Interviewer: What is the target, and where does the binder sit on it?

Designer: It is a head-tail connector protein from an unclassified Caudoviricetes phage, possibly just one domain of it. The site is largely helical, with hydrophobic side chains flanked by charged residues and loops.

Interviewer: The target sequence is: MNTLAPISLKDAKIHLKIDDDDDVEDAYIQGLILASEDFCEGRIFRTFDDVFTQYGHLPPVLKSYVLVVMTEMHQNRQLNSERQIHPNPFYERLIDKYIDYSKGC

The starting design, an 84-residue minibinder, is: DEEARELLRELAIQMRMMARYYARQGNGPEGERRFERFLKRMARFFRQWVRENGGDEEEEDLIDEFKREAEEVYEEYLRLARQQ

A model of the two together, with the target as the first chain:
């Protein structure tokens, strides 16, 4: 049984509005997923496996956070911009309860 | 192996975007450890992709190119983190 169900390639493509049978960018999208999931785990200072162990599931807000970061990275790829990326502050507040403050500054 | 180098360029853009995200968090040595971990995971992903989709003849060259790019990104991260 898969106890961690982070963002699947199919879910990512739906969110990015890419057809399931359009596989031209699958490797690129997998990179986006990996980056966005790692960023979220880094932001909360804990792994998704640890969160699942504590709560019995992966909270939907963490999945939403990953999708938002992924989408911003995708949009900024098309701009090829050196501008700073601005994560959605609403989601930053929502994930606060999952942060392990014993690991931060 | 034009496909591999195109993927490398795409991943390099992702790595630079993540450098900005991590630097903005401003978490000092912990942030550096997390970003280094991220870069190692990206390198592992790229190596696996090359092995599954490329020939063995160019694998070492492609991995060296990726490592050089990741080193530049890490230096960029350090510069950005200092500005916080």
């Amino acid at each position: 049984m898969n106890t961690l169900a982070p963002i699947s390639l199919k879910d990512a493509k739906i969110h990015l509005k890419i057809d399931d049978d359009d596989d031209v960018e699958d490797a690129y999208i997998q990179g986006l997923i990996l980056a966005s999931e790692d960023f979220c785990e880094g932001r909360i200072f804990r792994t998704f496996d640890d969160v699942f162990t504590q709560y019995g599931h992966l909270p939907p807000v963490l999945k939403s956070y990953v999708l938002v970061v992924m989408t911003e990275m995708h949009q900024n790829r098309q701009l090829n911009s050196e501008r700073q990326i601005h994560p959605n502050p609403f989601y930053e507040r929502l994930i606060d309860k999952y942060i392990d403050y014993s690991k931060g500054c | 192996d034009e496909e591999a180098r195109e993927l490398l360029r795409e991943l390099a853009i992702q790595m630079r975007m993540m450098a900005r995200y991590y630097a903005r968090q401003g978490n000092g040595p912990e942030g550096e450890r997390r970003f280094e971990r991220f870069l190692k995971r990206m390198a592992r992903f790229f190596r696996q992709w090359v092995r599954e989709n490329g020939g063995d003849e160019e694998e070492e060259d492609l991995i060296d190119e990726f490592k050089r790019e990741a080193e530049e990104v890490y230096e960029e991260y350090l510069r950005l983190a200092r500005q916080q």

How do they meet?

Designer: The binder's first two helices lie against the target from about Ala27 to Phe45, with the first also reaching the target's Met73, Arg77 and Ile85. However plausible they look, all structures and binding effects here are computed, not measured. Each trial makes a mutation in the reference, the best design so far, and is compared with it.

Interviewer: What does Tyr21→Arg do in the binder's first helix?

Designer: The variant is predicted to bind more weakly. Tyr21 rests against the target's Phe39 and Ile85, while the arginine version has no reliable placement. A flexible, charged side chain is probably a poor substitute for an aromatic ring on that hydrophobic patch.

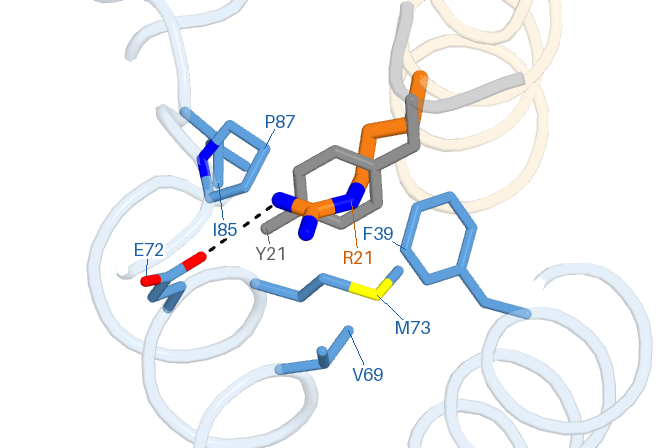
Tyr21→Arg near the target's Phe39, Met73 and Ile85, with the old side chain in gray, the new one in orange and target residues in blue. These views use one predicted model apiece and draw its polar contacts as dashes; the description keeps to bonds found in a majority of the models.

Interviewer: And Leu7→Trp, earlier in that helix?

Designer: That is predicted to bind far more weakly. Leu7 lies against the target's Ala27, and with tryptophan the complex becomes too uncertain to read contacts from. The large ring may not fit where leucine does.

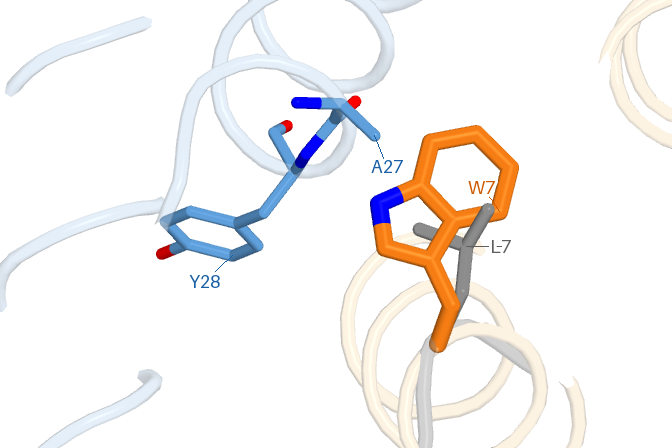
Leu7→Trp beside the target's Ala27 and Tyr28, with the variant overlaid on the earlier design's pose.

Interviewer: What about Gln48→Ser, in the second helix?

Designer: Predicted binding is about the same. Neither side chain keeps a lasting contact with the target. Elsewhere, the binder's Arg24 gains a hydrogen bond to the target's Gln84, without evident benefit, so Gln48 stays.

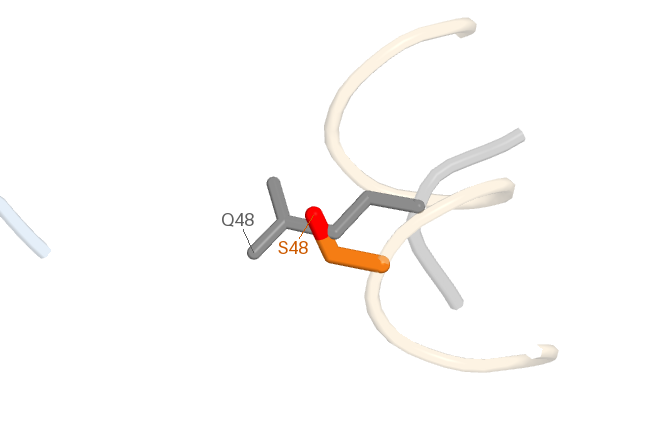
Gln48→Ser, with no target residue close enough to draw.

Interviewer: How does Leu7→Val fare?

Designer: It is predicted to bind much more weakly, with no dependable binding position. Valine is hydrophobic too, but it is shorter and branches next to the backbone, which suits helices less well. Alongside the tryptophan result, this suggests that the contact with the target's Ala27 depends on leucine's shape.

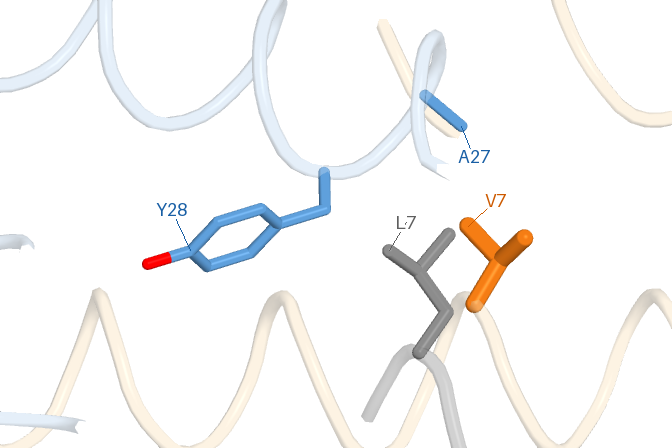
Leu7→Val next to the target's Ala27 and Tyr28.

Interviewer: What happens with Tyr22→Leu?

Designer: The design is predicted to bind far more weakly. Tyr22, in the first helix, hydrogen-bonds to the target's Asp38. Leucine's side chain cannot, and the variant has no trustworthy docked arrangement. That carboxylate seems to need a polar partner here.

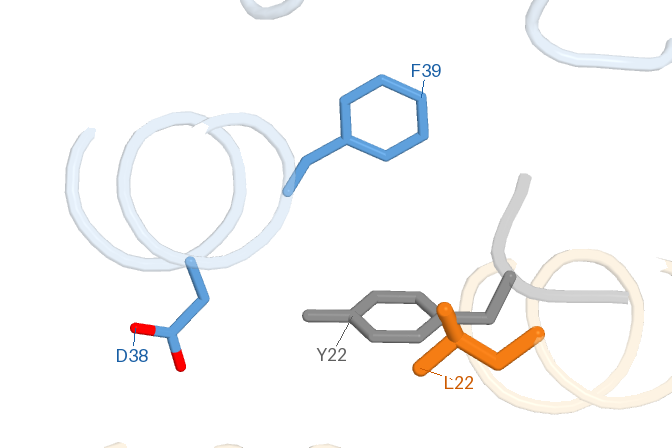
Tyr22→Leu near the target's Asp38 and Phe39.

Interviewer: And Leu7→Pro?

Designer: Here the prediction is for much weaker binding, and the pose is uncertain. Proline lacks the backbone NH that helices use for hydrogen bonding, so it may distort the first helix as well as giving up leucine's fit against the target's Ala27.

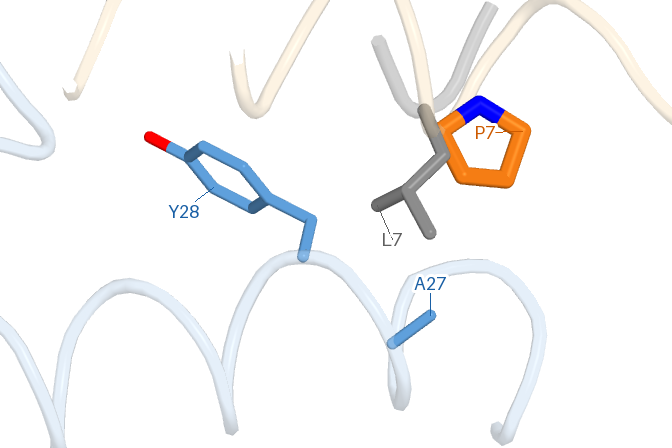
Leu7→Pro alongside the target's Ala27 and Tyr28.

Interviewer: What comes of Gln14→Phe?

Designer: This variant is predicted to bind far more weakly. Gln14, midway along the first helix, nestles against the target's Tyr28, Gly31, Leu32 and Met73 and hydrogen-bonds to the backbone of Tyr28. The phenylalanine version cannot be placed with confidence. Glycine allows a close approach, and a broad, rigid ring may be too bulky for that space.

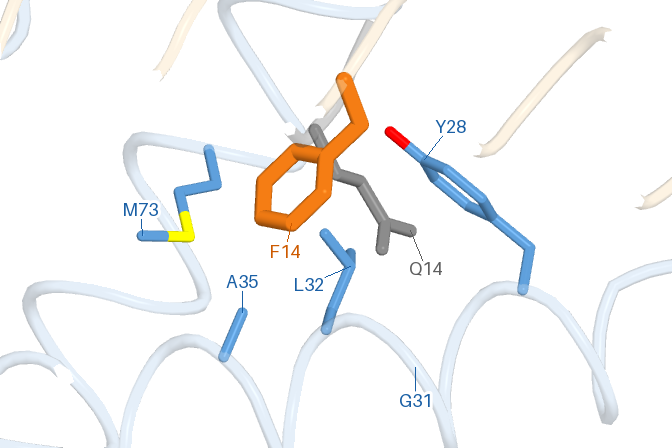
Gln14→Phe among the target's Tyr28, Gly31, Leu32, Ala35 and Met73.

Interviewer: What does Tyr22→His do?

Designer: It is predicted to bind far more tightly, and it becomes the reference. Histidine keeps the hydrogen bond to the target's Asp38, but the surroundings shift. The binder's Tyr21 gains hydrogen bonds to the target backbone at Phe39 and Arg43, and its Gln25 to the backbone at Gly42. Meanwhile, the binder's Arg20 and Tyr21 stop resting on the target's Glu82 and Ile85, respectively, and its Arg37 loses the salt bridge to Asp38.

My inference is that a shorter hydrogen-bond donor lets this end of the helix settle against the target's backbone. Shortening alone seems insufficient, given the leucine result.

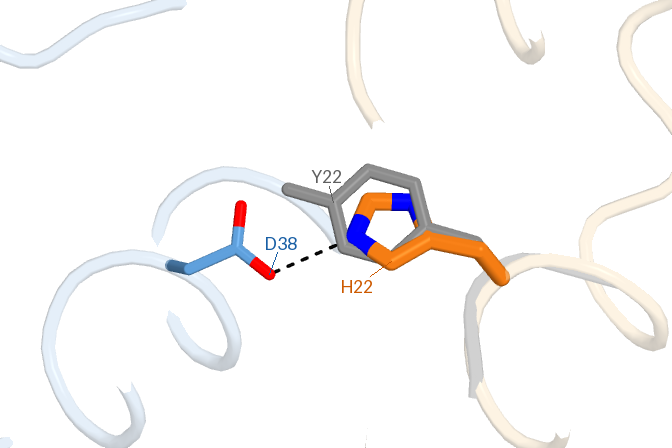
Tyr22→His at the target's Asp38, with the old binder overlaid on the new pose.

Interviewer: With His22 in place, what about Arg41→Lys?

Designer: The variant is predicted to bind about as tightly as the reference. From the second helix, either side chain forms a salt bridge with the target's Glu41, so the two positive residues appear interchangeable. Arg41 is kept.

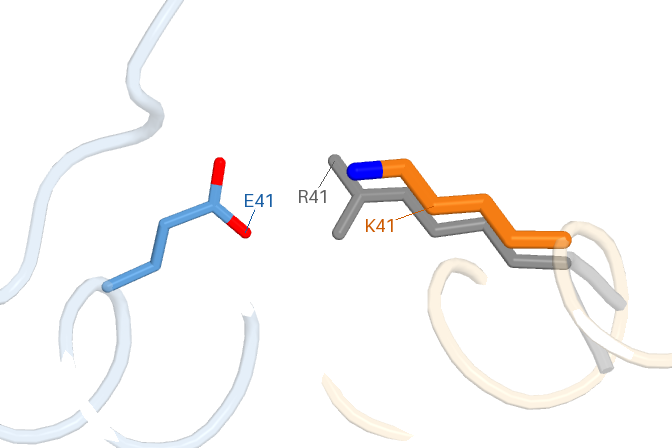
Arg41→Lys beside the target's Glu41.

Interviewer: And Glu10→Gln, in the first helix?

Designer: There is little change in predicted binding. Glu10 leans on the target's Tyr28 and forms a salt bridge with its Arg77. Glutamine keeps the Tyr28 contact and loses the bridge, which apparently contributes little, perhaps because water competes for the charges. The reference stands.

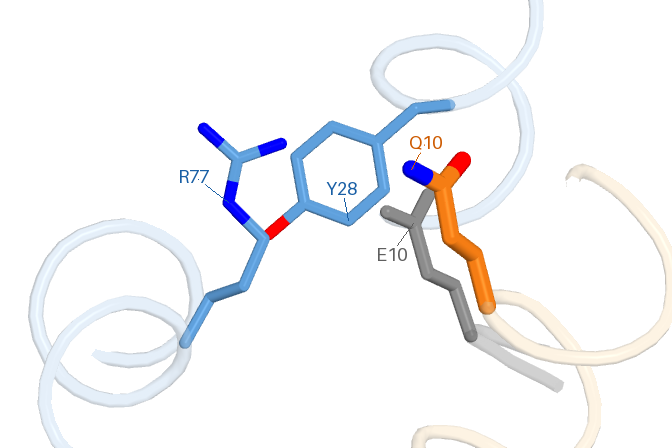
Glu10→Gln with the target's Tyr28 and Arg77.

Interviewer: How about Phe38→Val?

Designer: That design is predicted to bind much more weakly. The binder's Phe38, in the second helix, covers the target's Ala35 and Asp38, and with valine no convincing pose emerges. The smaller side chain probably leaves a gap in the middle of the interface, and it may also unsettle the helix.

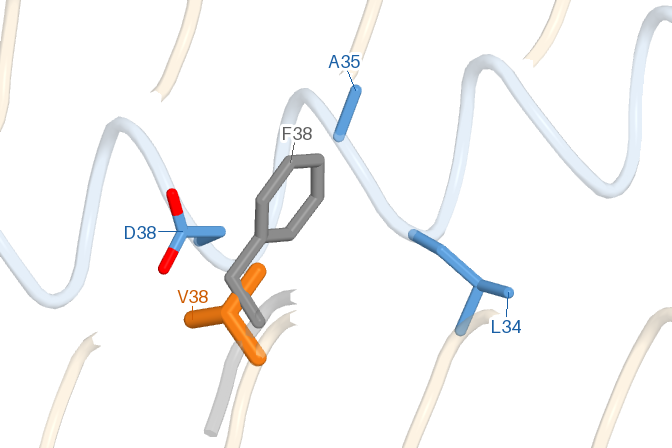
Phe38→Val facing the target's Leu34, Ala35 and Asp38.

Interviewer: What is the effect of Tyr21→Phe?

Designer: Predicted binding is essentially unchanged, so tyrosine remains. Without the hydroxyl, the hydrogen bonds to the target backbone at Phe39 and Arg43 disappear, but the ring stays against Phe39 and now also meets Arg43. Together with the arginine result, this suggests the ring matters more than the hydroxyl. It also warns against crediting those hydrogen bonds for the gain from His22.

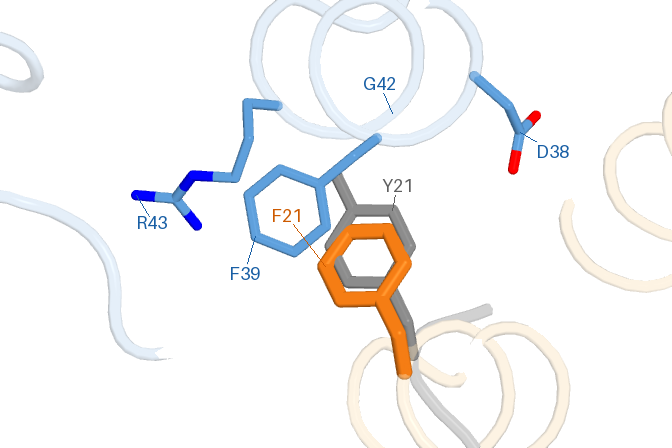
Tyr21→Phe near the target's Asp38, Phe39, Gly42 and Arg43.

Interviewer: And Glu10→Ala?

Designer: This is predicted to bind about as well as the reference. Alanine still touches the target's Tyr28, though the salt bridge to Arg77 is gone. Neither charge nor length seems important here, and Glu10 is retained.

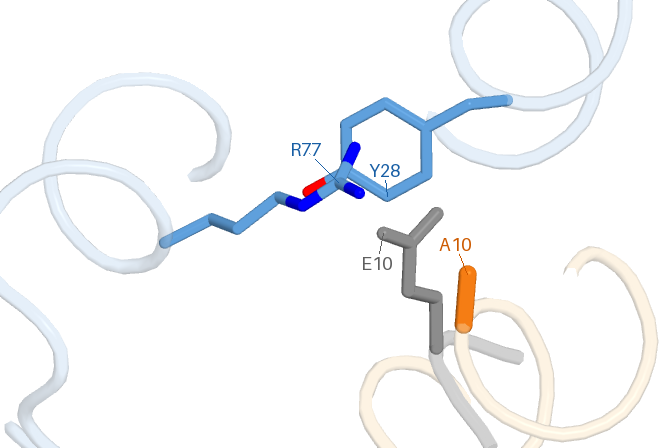
Glu10→Ala close to the target's Tyr28 and Arg77.

Interviewer: What about Asn27→Val, in the binder's loop?

Designer: It makes no real difference to predicted binding. Asn27 only grazes the target's Phe45 and Lys103, and valine makes no persistent contact. There is apparently little to lose at this edge, and the mutation is not carried forward.

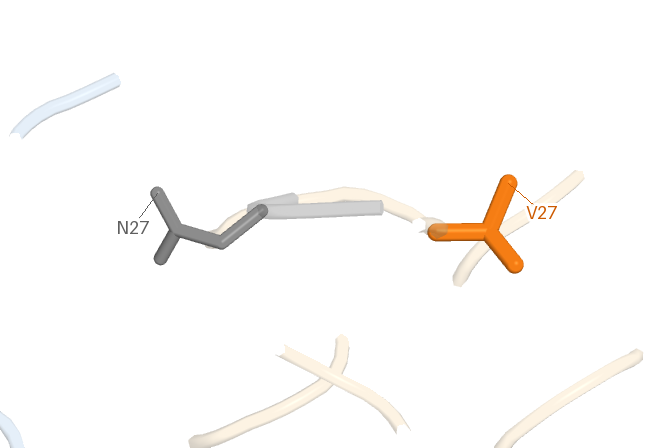
Asn27→Val, with the old binder overlaid on the new pose and no target residue near enough to draw.

Interviewer: How does Arg34→Glu turn out?

Designer: The binder is predicted to bind more weakly. Arg34, in the second helix, lies on the target's Phe45 and hydrogen-bonds to its backbone. Glutamate loses both interactions and merely brushes the target's Asp38, a like charge. A new salt bridge between the binder's Glu30 and the target's Lys103 does not make up for it. Arginine's reach and ability to donate hydrogen bonds probably suit this loop.

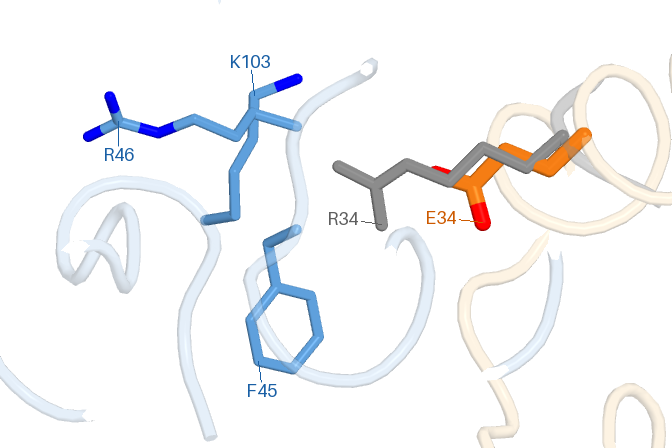
Arg34→Glu near the target's Phe45, Arg46 and Lys103.

Interviewer: And Ile13→Lys?

Designer: Binding is predicted to stay much the same. Although this position is in the first helix, neither residue engages the target steadily, so the added charge finds no lasting partner there. Ile13 stays.

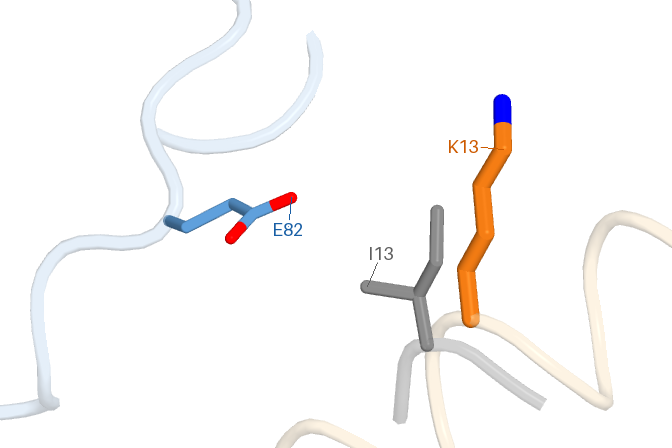
Ile13→Lys with the target's Glu82 nearby.

Interviewer: What does Gln14→Leu do?

Designer: It is predicted to bind more tightly, and it becomes the reference. In the His22 design, Gln14 touches the target's Gly31 and Leu32 but no longer hydrogen-bonds to the Tyr28 backbone. Leucine keeps those contacts and adds packing against Tyr28. It probably fills this nonpolar spot without burying an amide or bringing phenylalanine's bulk, though phenylalanine was tried only with Tyr22 present.

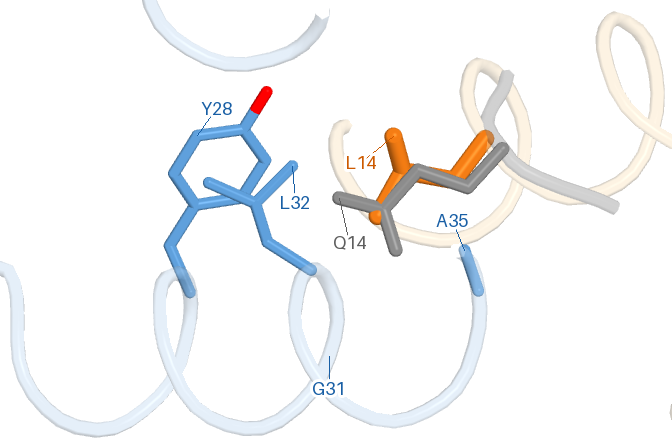
Gln14→Leu among the target's Tyr28, Gly31, Leu32 and Ala35.

Interviewer: Which design is best overall?

Designer: The one carrying Tyr22→His and Gln14→Leu. It is predicted to bind far more tightly than the starting design, and its interface is modelled with confidence.

Its sequence is: DEEARELLRELAILMRMMARYHARQGNGPEGERRFERFLKRMARFFRQWVRENGGDEEEEDLIDEFKREAEEVYEEYLRLARQQ

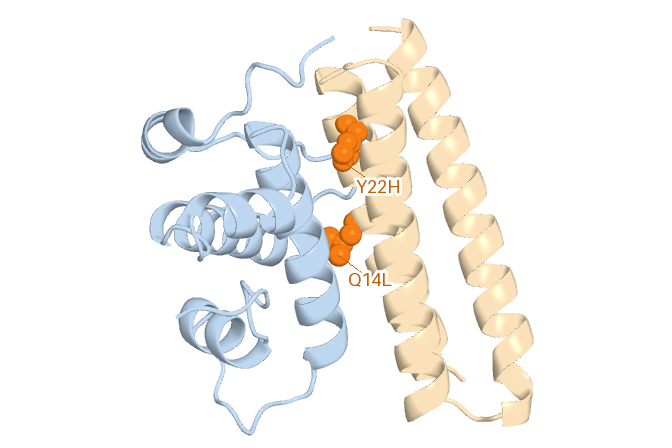
The final complex, with the target in pale blue, the binder in pale orange and the side chains that differ from the start as orange spheres.

Interviewer: So what does this target want from a binder?

Designer: The predictions favor well-fitted hydrophobic side chains along the target's helix: Leu7 on its Ala27, Leu14 on its Tyr28, Gly31 and Leu32, and the binder's Phe38 over its Ala35 and Asp38. The binder's Met17, Met18, Met42, Phe45 and Trp49 extend that surface, though no trial probes them.

They also favor an aromatic ring at binder position 21 against the target's Phe39, histidine at 22 as a compact partner for the target's Asp38, and arginine at 34 beside the target's Phe45. Lysine serves as well as arginine at 41, and positions 10, 13, 27 and 48 tolerate the substitutions tried.

They argue against tryptophan, valine or proline at 7, phenylalanine at 14, arginine at 21, a nonpolar leucine at 22, a negative charge at 34 and shrinking 38 to valine.